# Nanobody design against a RING-type domain-containing protein from Tylenchina

Target sequence: MPEYVDEHNTTEDPHDFLLIARLLLESGVHEHFGLTFEELFPNQPVGASPKVILELEKVQAKNAPPKDQCPICLGLFEDELEAILLKLPCKHLFHKKCIIPWLEKAATCPYCRSDLPTDDELYEEFKRQQSRAQQRNADLEELHNSMYS

Starting nanobody (VHH), numbered sequentially along the chain: QVQLVESGGGLVQAGDSLRLSCAASGRTFSIYPMGWFRQALGKEREFVAVIGGGGGNAYYTDSVKGRFTISRDNAKNTVYLQMNSLKPEDTAVYYCARLVAGGREQIGRPGQYDYWGQGTQVTVSS

Predicted starting complex, target first:
Amino acid sequence: MPEYVDEHNTTEDPHDFLLIARLLLESGVHEHFGLTFEELFPNQPVGASPKVILELEKVQAKNAPPKDQCPICLGLFEDELEAILLKLPCKHLFHKKCIIPWLEKAATCPYCRSDLPTDDELYEEFKRQQSRAQQRNADLEELHNSMYS
Amino acid sequence: QVQLVESGGGLVQAGDSLRLSCAASGRTFSIYPMGWFRQALGKEREFVAVIGGGGGNAYYTDSVKGRFTISRDNAKNTVYLQMNSLKPEDTAVYYCARLVAGGREQIGRPGQYDYWGQGTQVTVSS
Repeated sequence: MPEYVDEHNTTEDPHDFLLIARLLLESGVHEHFGLTFEELFPNQPVGASPKVILELEKVQAKNAPPKDQCPICLGLFEDELEAILLKLPCKHLFHKKCIIPWLEKAATCPYCRSDLPTDDELYEEFKRQQSRAQQRNADLEELHNSMYS
Repeated sequence: QVQLVESGGGLVQAGDSLRLSCAASGRTFSIYPMGWFRQALGKEREFVAVIGGGGGNAYYTDSVKGRFTISRDNAKNTVYLQMNSLKPEDTAVYYCARLVAGGREQIGRPGQYDYWGQGTQVTVSS
């Protein structure tokens, strides 16, 4: 007998959302139109992995370059010499108190937008697809250049 | 997607006060520095003020120091520019903008801001 879909089976159900989201990623529509994760999934905020945040390199503000400032609060590091800074993998420095709230809501450097690892498998799949699309475009540009060089 | 909408402009007399508001949409408003620029007729857009994420640090162009105060209410996703002791020279379209790259040498450069409002007119008559 065919199985009937319950009328309560909506896109607000967390299980159905993840299934639909994965199907949407498999379709490639985001690659075709150049959509960001936030444009594709506006109600799915993703922060950096808590483990990654805890493991970030700590730097004392007194050891920061002279006249450098936190890009978030715009305060000079030298004005709080005992403050703890966090260094992201991209090497940008932030006050710990400024960058922690950011990384809880976004998995990117506020300054250069480099990615940090997340615990969200949908976001990580999106990033993997984005990387493959970028590599395909680079390969096509390399082929094009070799044809005309 | 971030949208910035300015309001509170108008026609006032020299010496009056005016408060501009900039309502922001988007999920990371509270952690970005936000600035105000202005553009008088026939002139290039110029930096007025910027406030850091969280609201603690503010910087101003010299001509408005002591008269203008930038502030933010992160619960309302709104940045304010309180303009006191207005002068005819303050007449301009005022734009709210979001700063992408920090640093004192860069806060005055319009190219360092990735989202802009459509502006609100402030006219100060003598």

All structures and binding effects described here were computed, and none was measured.

## Step 1: R27Q, P33Y, G52V

Together, R27Q, P33Y and G52V were predicted to diminish binding sharply. In the starting nanobody, R27 in CDR1 formed a salt bridge with target E38, P33 rested against target L74, and G52 in CDR2 skimmed the target's I72–L74 loop. The variant could not be placed reliably. Larger side chains at 33 and 52 may have crowded that loop, but no edit could be blamed individually, and the starting design was kept.

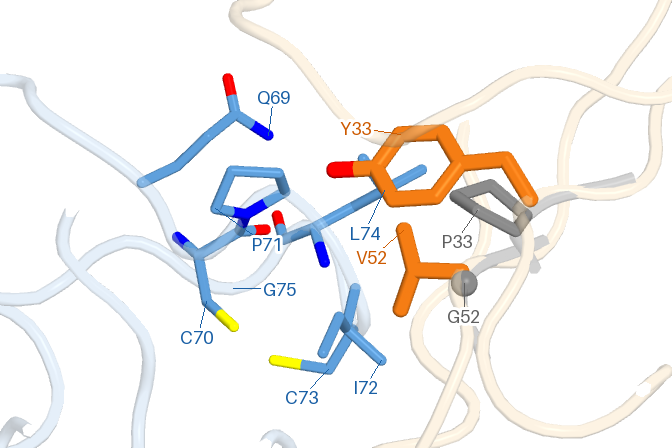
P33Y and G52V laid onto the earlier pose near target I72, C73 and L74, with old side chains gray, new ones orange and target residues blue. These views use one predicted model apiece and draw its polar contacts as dashes; some don't hold up in repeat predictions, and the text doesn't count them.

## Step 2: I31L

I31L was predicted to leave binding essentially unchanged and was not kept. Both isomers at this CDR1 position lay against W102 on the target's helix, suggesting that either hydrophobic shape suited the indole ring.

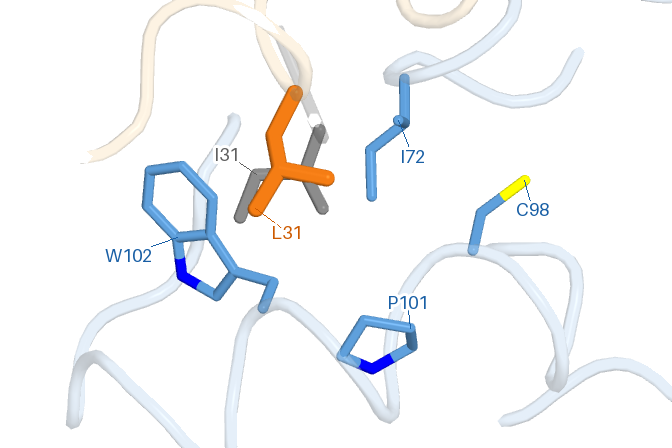
I31L with target I72, C98, P101 and W102.

## Step 3: P33F, N57F, R98Q

Predicted binding diminished greatly with P33F, N57F and R98Q, so all were dropped. N57 in CDR2 had hydrogen-bonded to the backbone of target C73 and, like P33, touched target L74. No dependable pose emerged. Removing the positive charge of CDR3's R98 near target R113 might have helped, but any benefit was presumably outweighed by adding bulky rings and losing the hydrogen-bonding amide.

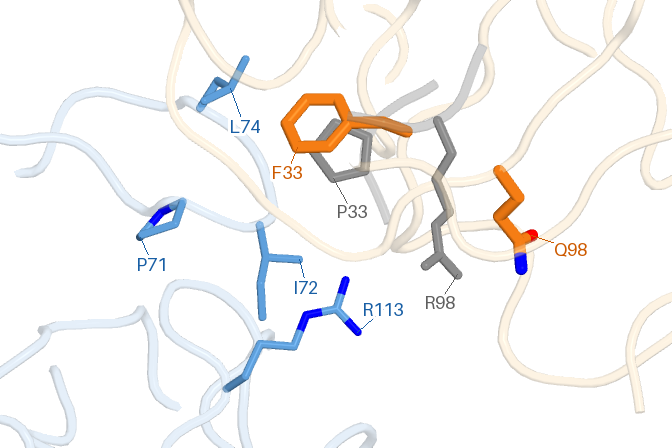
P33F and R98Q with target P71, I72, L74 and R113.

## Step 4: P33D, L99V, G102M, R104N

The set P33D, L99V, G102M and R104N was predicted to diminish binding severely and was discarded. In CDR3, L99 had leaned on target L74, G102 had brushed target P71, L74 and Y111, and R104 had used its backbone to hydrogen-bond with target Q69. The variant's placement was uncertain. An aspartate beside the hydrophobic target leucine was one plausible cost, and a methionine where there had been no side chain was another.

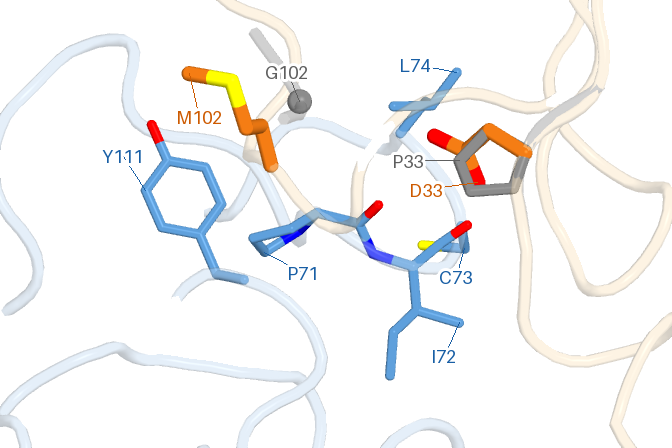
G102M and P33D laid onto the earlier pose near target P71, L74 and Y111.

## Step 5: Y59F

Y59F made no appreciable difference to predicted binding, and tyrosine stayed. Removing the hydroxyl at this CDR2 position erased a hydrogen bond to the backbone of target L74, while the ring still touched that residue. The bond apparently contributed little.

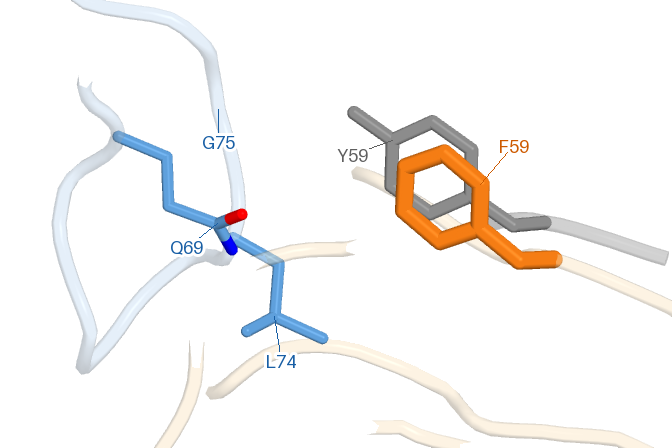
Y59F with target Q69, L74 and G75.

## Step 6: R104K

With R104K, predicted binding held steady, and the edit was not adopted. The hydrogen bond to target Q69 came from the nanobody's backbone, so lysine preserved it along with the positive charge.

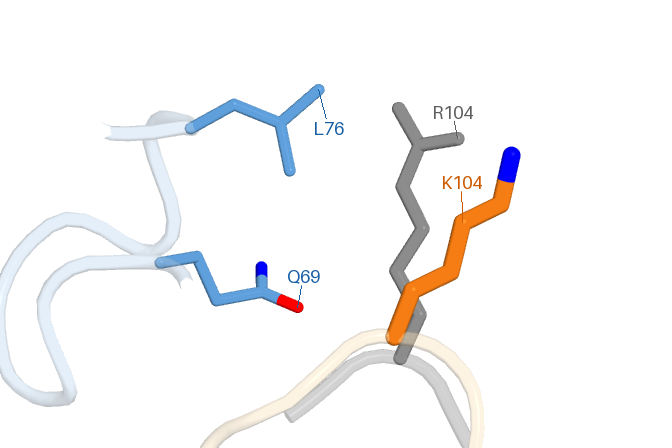
R104K with target Q69 and L76.

## Step 7: G52F, L99P, Q106L, D114S

Combining G52F, L99P, Q106L and D114S was predicted to diminish binding markedly, and none was retained. The edits put a ring beside the target's I72–L74 loop, constrained the CDR3 backbone with proline, replaced a glutamine that grazed target Y111, and removed the acid paired with target R113. Without a trustworthy pose, these possible costs could not be separated.

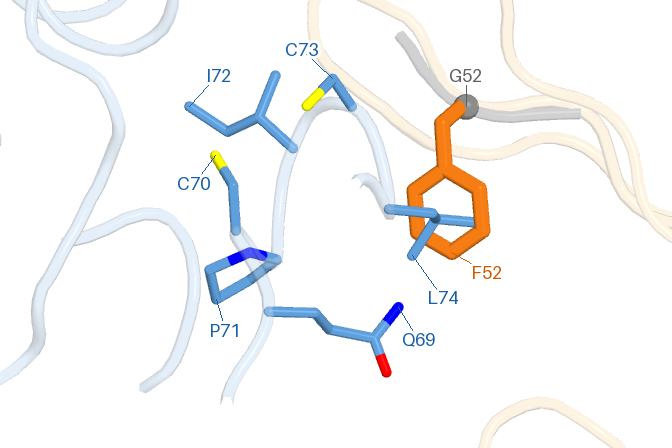
G52F laid onto the earlier pose near target I72, C73 and L74.

## Step 8: Y32F, L99V, Q106K, D114E

Y32F, L99V, Q106K and D114E had no clear net effect on predicted binding. In CDR1, residue 32 traded target W102 for target P110. V99 lost target L74 and only grazed target Y111, K106 found no lasting partner, and E114 preserved the salt bridge to target R113.

The nanobody's I31 gained contact with target I72, and its G102 formed a backbone hydrogen bond with target Y111, while its R104 lost the bond to target Q69. Gains and losses may have cancelled. The starting design remained in place, though L99V now seemed unlikely to explain step 4 by itself.

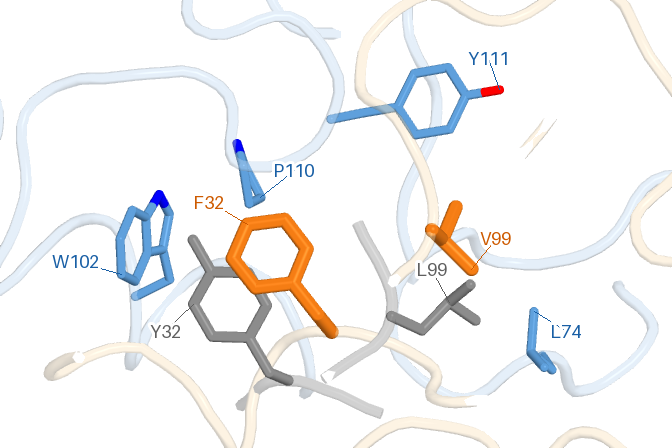
Y32F and L99V with target L74, W102, P110 and Y111.

## Step 9: R27Y

R27Y was predicted to boost binding, and this variant became the best design so far. The arginine's salt bridge with target E38 disappeared, and the tyrosine made no persistent contact in its place. The contacts did not explain the gain, but the salt bridge was evidently dispensable.

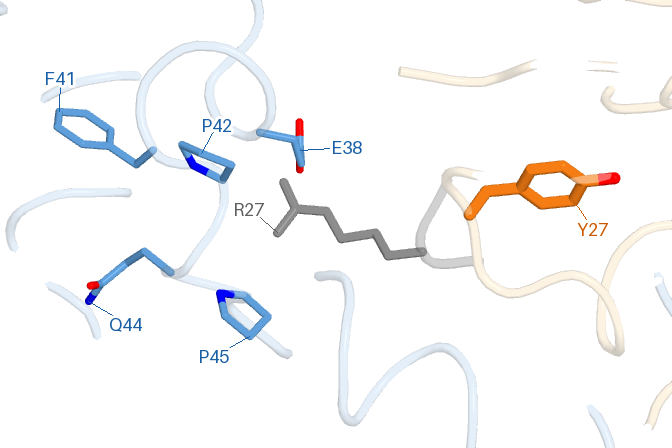
R27Y with target E38, F41, P42 and P45.

## Step 10: Y59V

Y59V left predicted binding about level with the best design so far and was set aside. Valine lost both the hydrogen bond and the side-chain contact with target L74, and the nanobody's P33 also lost that leucine. Meanwhile, nanobody I31 reached target K105, R98 paired with target E38, and A101 met target R113. These contacts may have compensated for the missing ring.

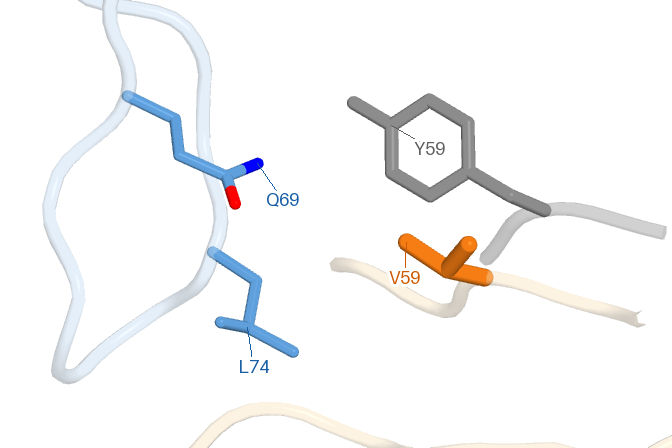
Y59V with target Q69 and L74.

## Step 11: I31L, G54I, A101F, I107L

A boost in binding was predicted for I31L, G54I, A101F and I107L, and all were carried forward. L31 touched target P101 as well as W102. I54 in CDR2 reached C98 on the same target helix, where glycine had made no stable contact. In CDR3, A101 had only grazed target Y111, whereas F101 nestled against target I72, W102 and P110. L107 newly engaged target L74, and nanobody N57 added a backbone-to-backbone hydrogen bond with target C73.

Fuller coverage of the hydrophobic surface probably accounted for the gain. I31L had been neutral alone, which pointed to the other edits or the combination without singling out any one.

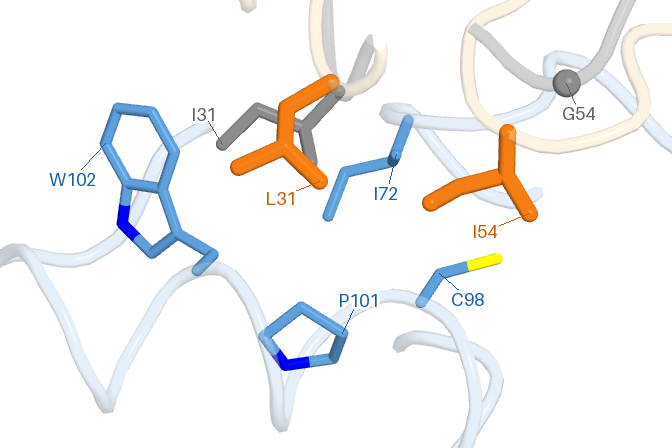
I31L and G54I with target I72, C98, P101 and W102.

## Step 12: Y27R

Restoring arginine with Y27R was predicted to diminish binding, so tyrosine stayed. R27 regained the salt bridge with target E38, hydrogen-bonded to the backbone of target P42 and touched target P45, while nanobody I54 added target P101. The richer contacts did not account for the loss, although the result agreed with step 9.

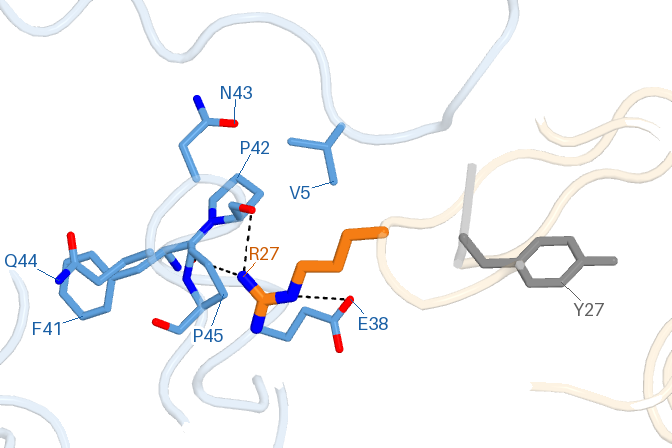
Y27R with target E38, P42 and P45.

## Step 13: L31R, I51M, Y59H

L31R, I51M and Y59H were predicted to diminish binding substantially and were dropped. R31 still touched target W102 but lost target P101. In CDR2, M51 remained at the fringe of target L74, and H59 reproduced the tyrosine's contacts with it. Nanobody L99 also gained contact with that leucine. Since position 59 had tolerated other changes, the likeliest cost was a charge on the hydrophobic helix face near target K105, though this was not isolated.

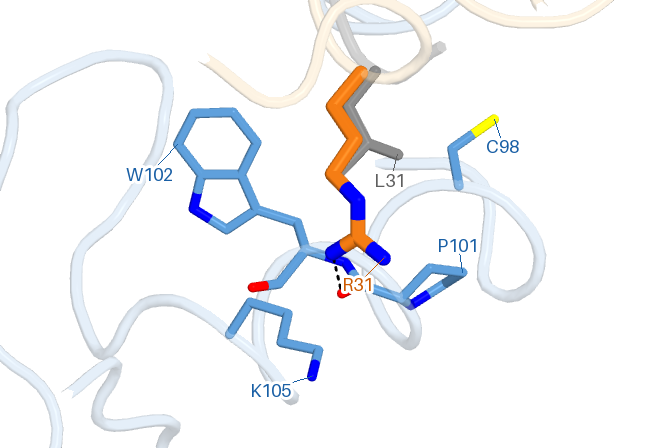
L31R with target C98, P101, W102 and K105.

## Step 14: G56L

On its own, G56L was predicted to diminish binding, and glycine was retained. G56 in CDR2 had lightly touched target C73, but leucine found no stable partner. Nanobody I54 moved from target C98 to C73, and N57 lost its backbone-to-backbone bond with target C73. Glycine probably allowed a loop shape that positioned both neighbors.

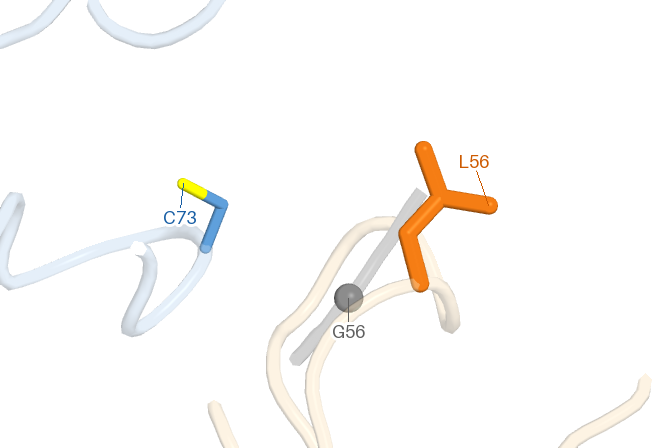
G56L with target C73.

## Step 15: G52R

Predicted binding diminished drastically with G52R, which was discarded. Glycine had sat close to target I72, C73 and L74, and with arginine no credible pose was found. This single edit suggested that there was little room at 52, consistent with the valine and phenylalanine variants in steps 1 and 7.

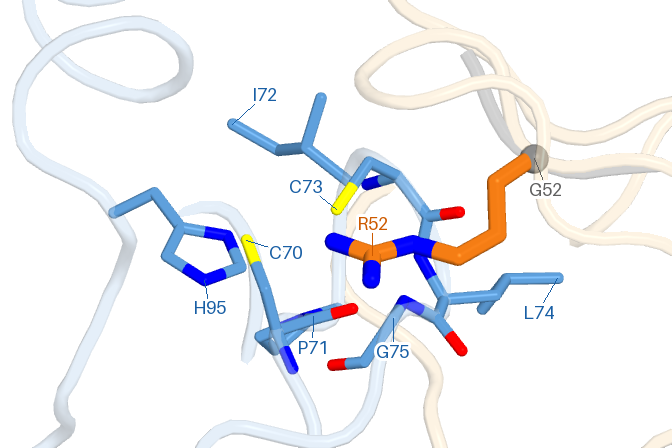
G52R laid onto the earlier pose near target I72, C73 and L74.

## Step 16: I51V, G56D, Y59P, L107W

The combination of I51V, G56D, Y59P and L107W was predicted to diminish binding strongly and was not kept. V51 still grazed target L74, but D56 and P59 had no consistent contacts, and W107 left that leucine to brush target Q69. Nanobody L31 lost target P101, and N57 lost its backbone-to-backbone bond with target C73, as it had when G56 alone was replaced. A distorted CDR2 and poorer coverage of target L74 may both have contributed.

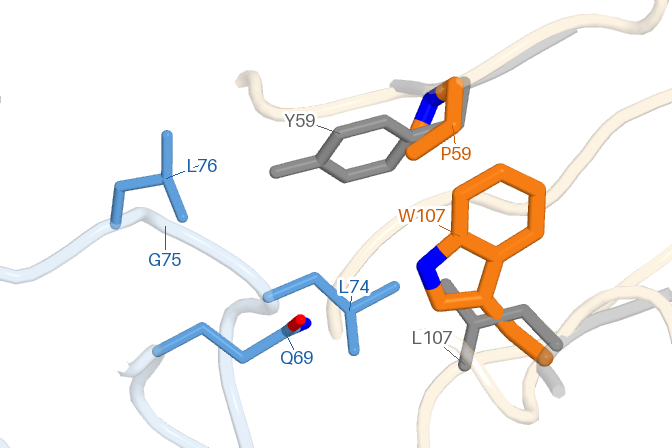
Y59P and L107W with target Q69, L74, G75 and L76.

## Step 17: L31I, G52F, F101Y

L31I, G52F and F101Y were together predicted to diminish binding steeply, leaving the step 11 variant as the best design so far. F52 touched target I72 and L74, but the pose shifted. Nanobody P33 and V50 lost target L74, and G53 lost its backbone hydrogen bond with target I72. Y101 exchanged target I72, W102 and P110 for Y111, while I31 kept target W102 and swapped P101 for K105.

New contacts from nanobody T28 to target K105, and from I54 to target I72 and P101, did not appear to compensate. Bulk at 52 probably displaced the nanobody, though the added hydroxyl at 101 may also have mattered.

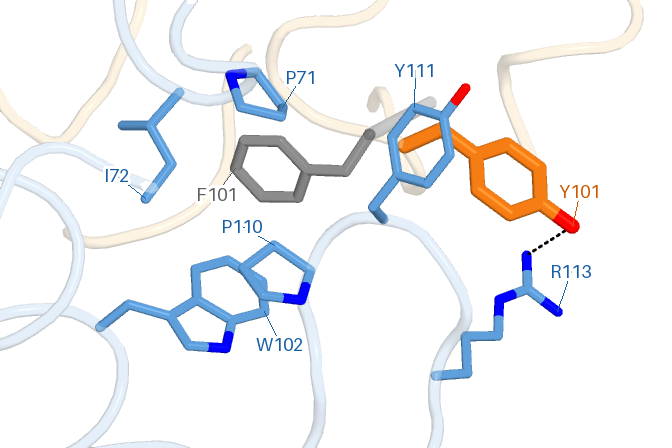
F101Y with target I72, W102, P110 and Y111.

## Step 18: Y27R, V100R, G102S

Y27R, V100R and G102S were predicted to boost binding, and all were kept. This time R27 only skimmed target P42, N43, P45 and K105. In CDR3, R100 had no lasting contact, where valine had grazed target R113, and S102 settled against target Y111, which glycine had only brushed. Nanobody L99 gained target L74, and R104 formed a salt bridge with target D68 and a hydrogen bond to the backbone of target Q69.

Because Y27R alone had been unfavorable, the gain plausibly came from the CDR3 edits reshaping that loop, although neither was tested separately.

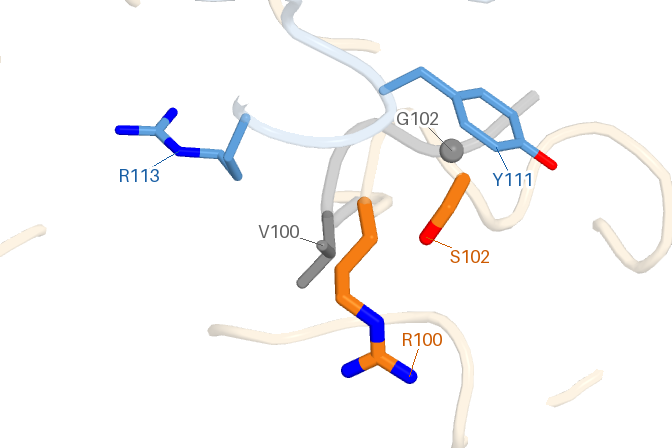
G102S and V100R with target Y111 and R113.

## The final design

The step 18 variant was the best overall, with a confidently modelled interface and a large predicted boost in binding over the start. It carried I31L, G54I, V100R, A101F, G102S and I107L, with position 27 back at its original arginine.

Final sequence: QVQLVESGGGLVQAGDSLRLSCAASGRTFSLYPMGWFRQALGKEREFVAVIGGIGGNAYYTDSVKGRFTISRDNAKNTVYLQMNSLKPEDTAVYYCARLRFSGREQLGRPGQYDYWGQGTQVTVSS

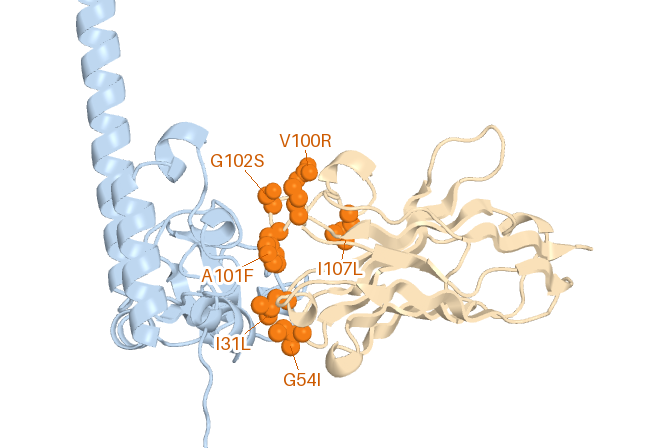
The whole final complex, with the target pale blue, the nanobody pale orange and side chains that differ from the start as orange spheres.

## What the predictions favored

The predictions favored hydrophobic coverage of two neighboring target surfaces. On the loop, target L74 was surrounded by nanobody P33, V50, N57, Y59, L99 and L107. On the helix, nanobody L31 and Y32 met target W102, L31 also met P101, and I54 reached C98. The nanobody's F101 bridged the two, touching target P71, I72, W102 and P110. Aliphatic side chains suited nanobody positions 31, 54 and 107, and phenylalanine suited 101.

Polar contacts accompanied this packing. Nanobody G53 and N57 hydrogen-bonded to the backbone of target I72 and C73, the small S102 sat against target Y111, and R104 paired with target D68. Position 59 tolerated phenylalanine or valine, and a salt bridge from 27 to target E38 brought no predicted advantage.

The clearest changes to avoid were replacements of the nanobody's G52 and G56, which were unfavorable in every variant tried, including single edits. On weaker evidence from combined edits, the predictions also favored keeping its P33 and N57, and avoiding arginine at 31, tyrosine at 101 and tryptophan at 107.